Mutating a minibinder against bacterial thioredoxin

The target is a bacterial thioredoxin, a small protein that reduces disulfide bonds. The site covers one side of a helix and the neighboring loops, with a mix of hydrophobic side chains, charged groups and exposed backbone.

Target sequence: MIIELTKENFDREVLDARIPAMVDFWAAWCGPCRMIMSIIDELSVEYEGRVKIGKLNVDENRDIAIKYEIMSIPTLKFFKEGKVVDEIVGLVSKDVLKKKLEGMIGV

The binder is a helical miniprotein of 71 residues, starting from: REEKREEKEEMLKEMKRVYKEMLREEKDPEQRKELKRFFKKAYKKALKNINNEEEFYELYYFFLRIFLKPR

The two are predicted to dock like this:
Amino acid sequence: MIIELTKENFDREVLDARIPAMVDFWAAWCGPCRMIMSIIDELSVEYEGRVKIGKLNVDENRDIAIKYEIMSIPTLKFFKEGKVVDEIVGLVSKDVLKKKLEGMIGV
Amino acid sequence: REEKREEKEEMLKEMKRVYKEMLREEKDPEQRKELKRFFKKAYKKALKNINNEEEFYELYYFFLRIFLKPR
């Protein structure tokens, strides 16, 4: 399922993770964020145990949003071995997201 | 035309004012470094897009939402 990320658990859930992670940066005032959230919810079931999938509310966790230089939402950041390895800004299809996730898991 | 350019220049001034206010309140040295880095990038991006209304306004209002409500 989707992990609720905050500044209190971000390091443990994302940076220290043994598997890749994808973080959805969102806010309640962002309409397009809801559209991508439904896709992410589906992916969280499909990739359970292979990719950690979390969401972070930028209004409630400004310091994390600032640290990762979030300049617009929705933004997805992809983490592997504690480092950002990719990002997607804006709406994308489920197929695009699956390809990104498969690339992180594979090889 | 020129009115929109002048409006955007005032918006850039507002970004700087809000940033300075937030920086004054932040006492943690590491978070201050992150704030400075963030602002420099956001300001540079806003300037780069000053003639691109959609991207300029999107960045400006996102910046204000992040910075005007610190709690």

All structures and binding effects here are computed, not measured. Each design mutates the best binder so far, which I call the parent sequence, and is compared with it.

The first design is F38Y. Binder F38, in helix 2, lies against target I66, E69 and M71. Against thioredoxin, the mutation is predicted to be favorable. Tyrosine keeps those contacts and hydrogen bonds to the backbone of target I70, although binder K41 and L59 lose touch with target M71. The hydroxyl probably helps by satisfying an exposed backbone group while the ring stays packed. F38Y enters the parent sequence.

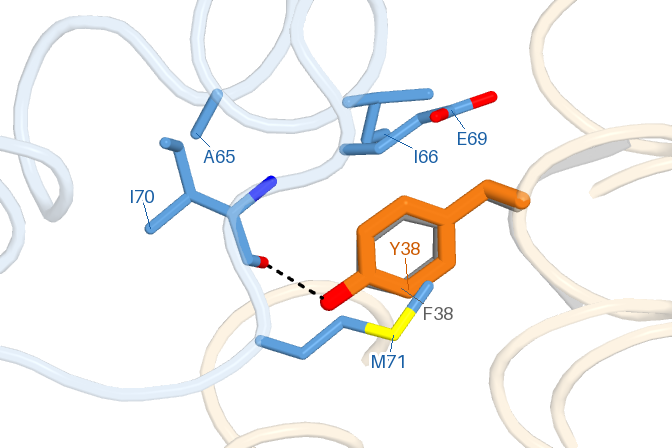
F38Y beside target I66, E69, I70 and M71, with the old side chain gray, the new one orange and target residues blue. Throughout, dashed lines are the polar contacts of just the one model drawn; only those that persist from model to model count as bonds in the text.

Next come I66L and P70A. Binder I66, in helix 3, touches the target's own I66 and makes a backbone hydrogen bond to target R62, which binder loop residue P70 only grazes. The model says the pair strengthens the interface. Leucine rests against target R62, A65 and I66, binder F67 regains contact with target I66, and the new alanine has no lasting partner. Leucine's shape may suit this patch better, but the two mutations can't be separated. Both are kept.

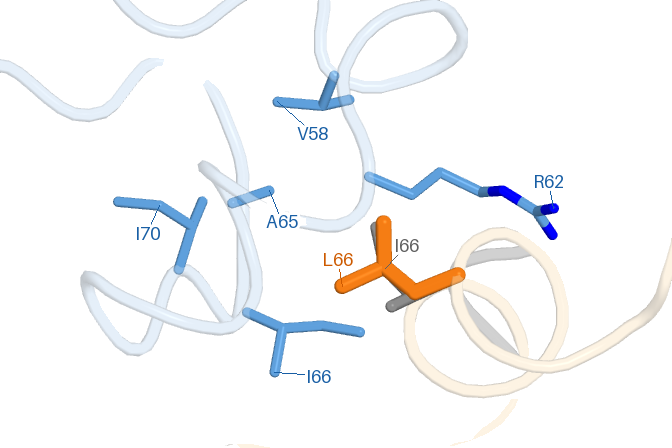
I66L among target V58, R62, A65, I66 and I70.

Q31M changes a helix 2 glutamine that just brushes target D63. My guess from the model is that it leaves binding about unchanged. Methionine settles against target D63 and I66, and binder K69 meets target R62, but binder L68 loses its backbone hydrogen bond to that arginine. These shifts may cancel, and the parent sequence stays.

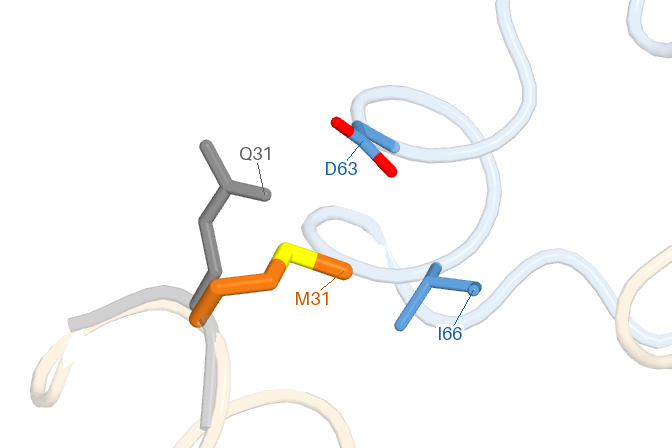
Q31M near target D63 and I66.

Another design combines Q31Y, E34Q, A42W and L66Q. Binder Q31 skims target D63, E34 touches target K67, A42 touches target M71, and L66 covers target R62, A65 and I66. Computed against the parent sequence, the outcome is strongly negative for binding. Y31 hydrogen bonds to target D63, while Q34 and W42 keep the old partners. Q66 reaches target V58 and bonds to R62 through backbone, but gives up target A65 and I66. Binder R65 also loses a salt bridge to target D59. I suspect the polar glutamine at 66, though the bulky tryptophan could contribute. None is kept.

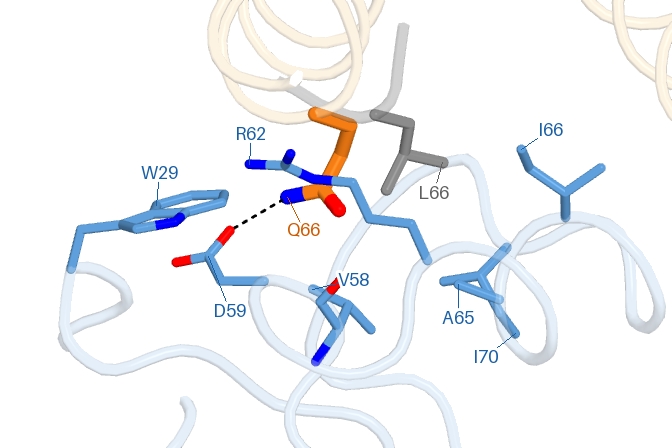
L66Q with target V58, D59, R62, A65 and I66.

Now take M22R, Q31M, L35I and F62L. Binder M22, in helix 1, grazes target I66, and Q31 grazes target D63. Binder L35 leans on target I66, and F62, in helix 3, spreads over target W29, V58 and I70 through I73. The set is a predicted gain for binding. R22 forms a salt bridge with target D63, and M31 lies against target D63 and I66. I35 hardly reaches the target, L62 retains only target W29, M71 and S72, and binder E26 ends up near the like charge of target D63. The salt bridge is a plausible source of the gain, especially as Q31M alone was neutral, but nothing isolates it. All four join the parent sequence.

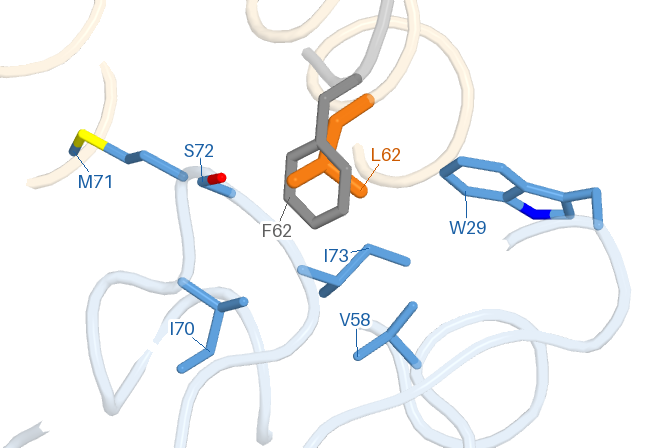
F62L against target W29, V58, I70, M71, S72 and I73.

E34A and A42M alter helix 2 residues that touch target K67 and M71, respectively. With both in place, the binder is predicted to roughly match the parent sequence. Each new residue keeps the same partner. Binder K41 picks up target M71, while binder R37 loses its hydrogen bond to the backbone of target K67. Both positions seem to have some latitude, and neither mutation is adopted.

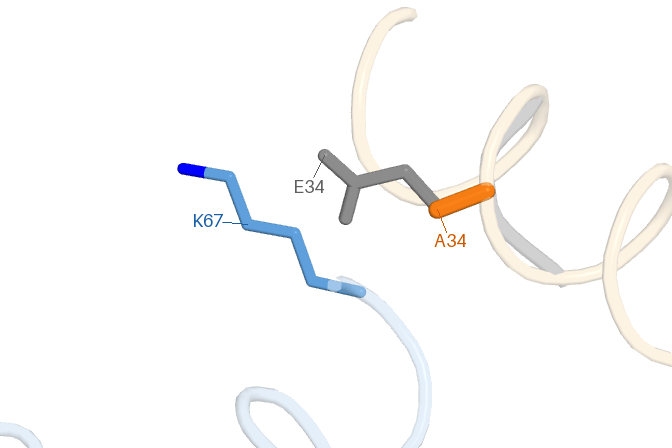
E34A next to target K67.

L66D replaces the binder leucine seated on target R62, A65 and I66. For this target, the prediction is highly unfavorable, and the binder can no longer be placed reliably. Although target R62 is nearby, a short carboxylate probably pays heavily for shedding water against a mostly nonpolar patch. Leucine stays.

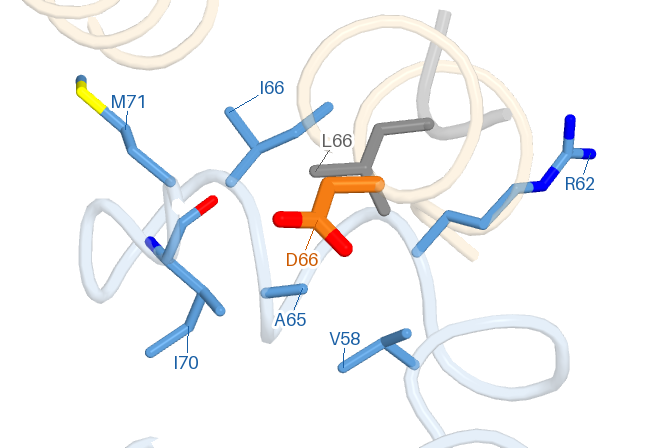
L66D laid onto the parent's pose, near target V58, R62, A65, I66 and I70.

K41F and L66W are tried together. Binder K41, in helix 2, forms a salt bridge with target E69, and L66 contacts target R62, A65 and I66. The model says they greatly weaken the interface, and it finds no convincing binding mode. Phenylalanine can't make the salt bridge, and tryptophan may be too large for the leucine's space. Either could be responsible, and both are dropped.

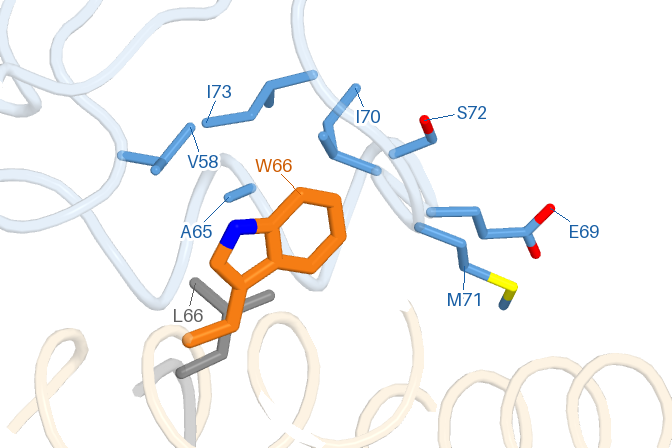
L66W laid onto the parent's pose, near target V58, A65, I70, M71 and I73.

The next design carries R22Q, M31L, E58A and L66V. Binder R22 pairs with target D63, M31 touches target D63 and I66, E58 in helix 3 hydrogen bonds to target S72, and L66 sits on target R62, A65 and I66. Going by the model, I expect much weaker binding. The salt bridge and the bond to target S72 disappear, L31 misses target I66, and V66 no longer reaches target A65. Binder Y61 meets target W29 and L62 meets target I73, but that apparently can't offset the losses. The blame can't be assigned to one mutation, and the parent sequence stands.

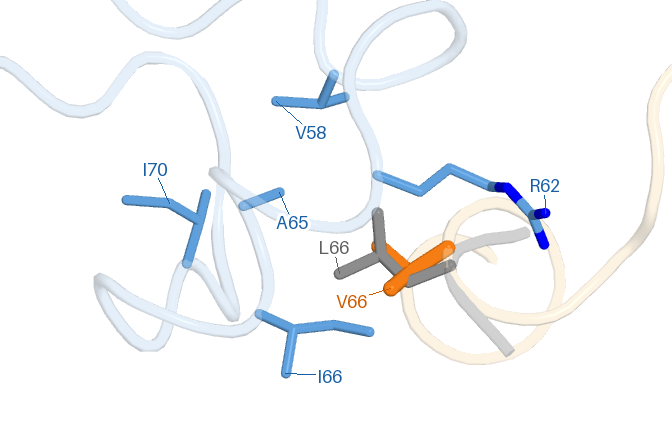
L66V facing target V58, R62, A65, I66 and I70.

L66E again changes the binder leucine that covers target R62, A65 and I66. Computed against the parent sequence, it is negative for binding. Glutamate makes only glancing contact with those residues and target I70. The loss is milder than with aspartate, perhaps because a longer side chain can hold its charge farther from the nonpolar surface. It is not kept.

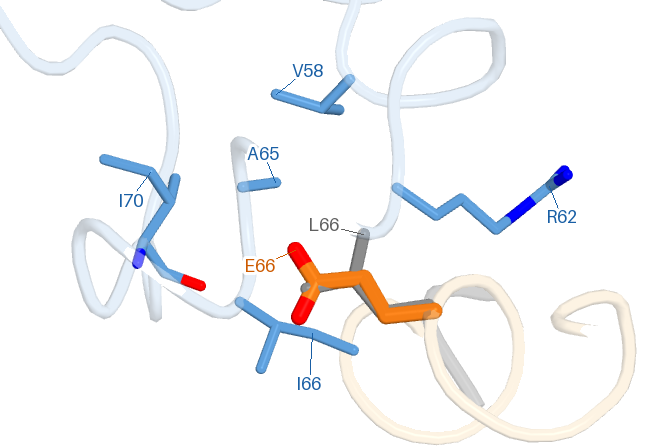
L66E among target V58, R62, A65, I66 and I70.

A42V enlarges the binder alanine that touches target M71. The mutation is predicted to be binding-neutral. Valine touches the same methionine and nothing new, so the extra carbons seem to fit without adding much. Alanine remains.

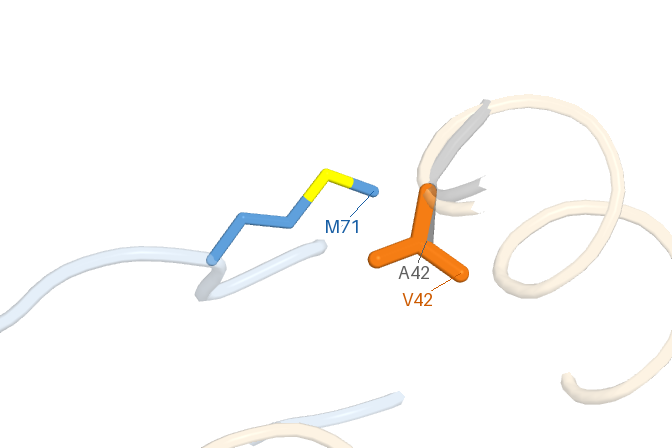
A42V beside target M71.

L59E and R65Q both lie in helix 3. Binder L59 contacts target M71, while R65 rests on target W29 and forms a salt bridge with target D59. With these in place, the binder is predicted to fall far short of the parent sequence, and its position on the target becomes uncertain. One mutation puts charge beside a methionine, and the other removes an ion pair and shortens the side chain against the tryptophan. Either might explain the result, and neither is kept.

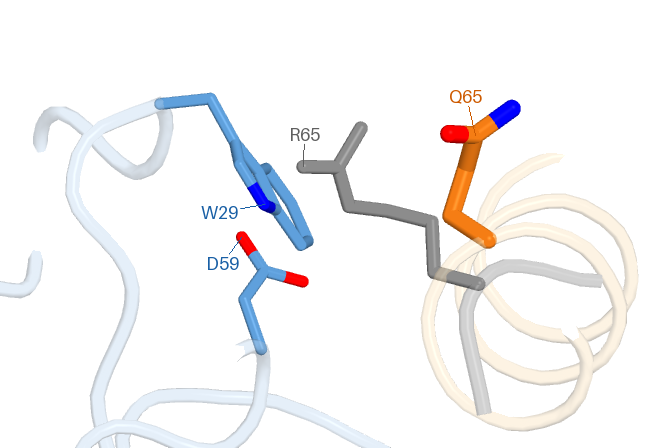
R65Q laid onto the parent's pose, near target W29 and D59.

Then come Y38M, K41F, A42R and L66I. Binder Y38 lies across target I66 and E69 through M71, bonding to the I70 backbone. Binder K41 pairs with target E69, A42 touches target M71, and L66 covers target R62, A65 and I66. Against thioredoxin, the set is predicted to be very unfavorable, with no dependable docking arrangement. Isoleucine at 66 was compatible with docking earlier, so it is an unlikely sole cause. K41F has now appeared in two such results, but the lost tyrosine and the charge beside target M71 are also suspects. The parent sequence is unchanged.

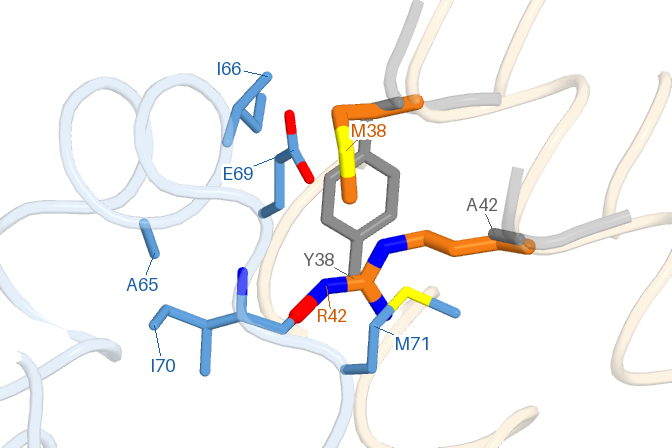
Y38M and A42R with target I66, E69, I70 and M71.

Consider M31R, Y38L, A42M and L68R. Binder M31 touches target D63 and I66, Y38 bonds to the target I70 backbone and contacts its neighbors, A42 meets target M71, and loop residue L68 makes a backbone hydrogen bond to target R62. The model says the interface stays about as strong. L38 loses target I70 but keeps I66, E69 and M71, and R31 gains a salt bridge to target D63. M42 and R68 preserve the old contacts. The new ion pair may compensate for the missing hydroxyl, so tyrosine appears helpful rather than essential. The set is not adopted.

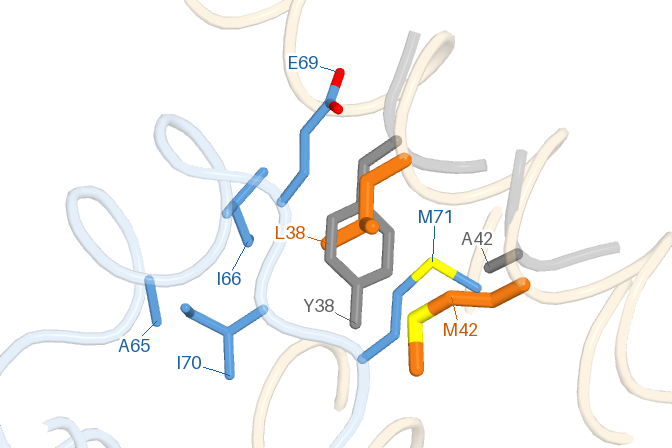
Y38L and A42M with target I66, E69, I70 and M71.

L68V and K69P sit in the binder's tail, where L68 has its backbone bond to target R62 and K69 brushes the same arginine. My guess, based on the prediction, is that binding hardly changes. V68 loses the bond while P69 settles against target R62, which looks like an even trade. Neither is carried forward.

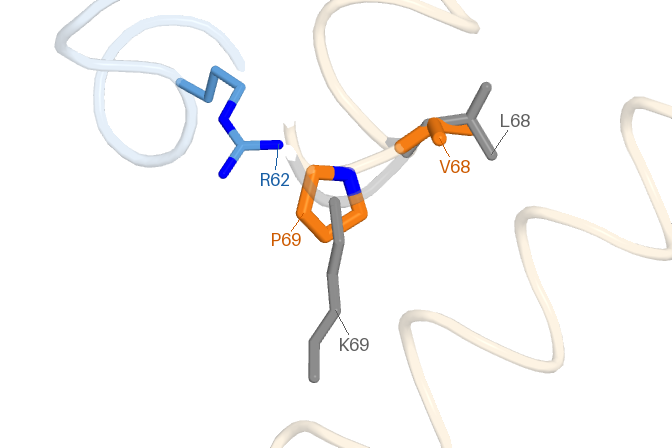
L68V and K69P near target R62.

E58Q removes the charge from the binder glutamate that hydrogen bonds to target S72. Computed against the parent sequence, the outcome is flat for binding. Glutamine only skims the serine, and binder L66 gains contact with target V58. That hydrogen bond probably contributes little, and glutamate stays.

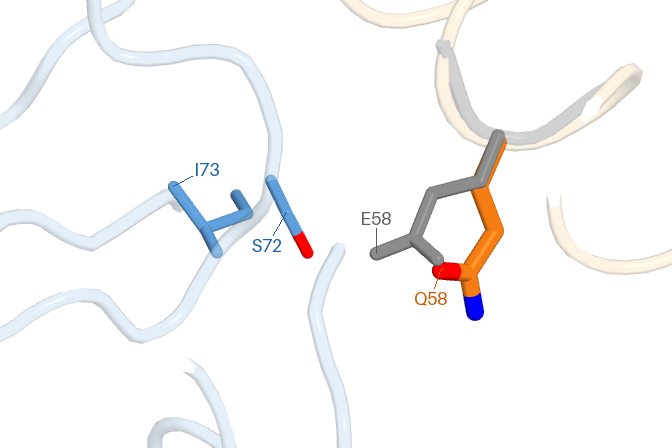
E58Q near target S72 and I73.

E34A, now alone, shortens the binder glutamate lying against target K67. It is predicted to be binding-neutral. Alanine still touches the lysine, and binder M31 joins it, while binder R37 again loses its bond to the target K67 backbone. The acid seems dispensable despite the neighboring positive charge, and the parent sequence is retained.

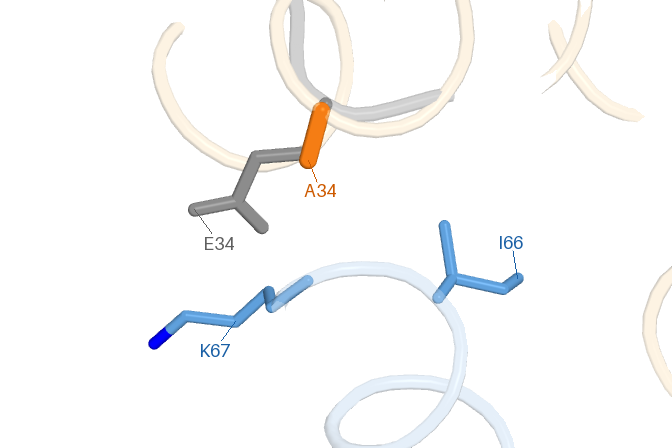
E34A beside target I66 and K67.

The best design overall carries M22R, Q31M, L35I, F38Y, F62L, I66L and P70A. It is predicted to bind far better than the starting binder, with a confidently modelled interface.

Its sequence is: REEKREEKEEMLKEMKRVYKERLREEKDPEMRKEIKRYFKKAYKKALKNINNEEEFYELYYLFLRLFLKAR

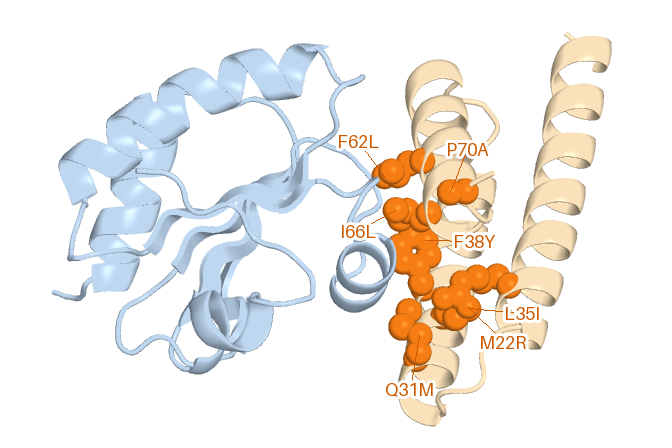
The final complex, with the target pale blue, the binder pale orange and side chains that differ from the start as orange spheres.

The predictions favor a hydrophobic center over target A65, I66 and M71. Binder position 66 has the clearest preference, with leucine in the best design and either acid harmful by itself. Glutamine, valine and tryptophan there appeared only in combinations, all of them poor. At binder 38, tyrosine is favored over phenylalanine, probably for its bond to the target I70 backbone. Binder L59, L62 and F67 complete the nonpolar surface.

Around that center, the predictions favor positive side chains facing the target's acids: binder R22 with target D63, R37 and K41 with target E69, and R65 with target D59 and W29. None of these was tested alone, but every design that replaced R22, K41 or R65 did much worse. Binder positions 31, 34, 42, 58, 68 and 69 tolerate at least some substitutions. The main things to avoid are an acid at binder 66 and, less certainly, charge beside target M71 or loss of the surrounding salt bridges.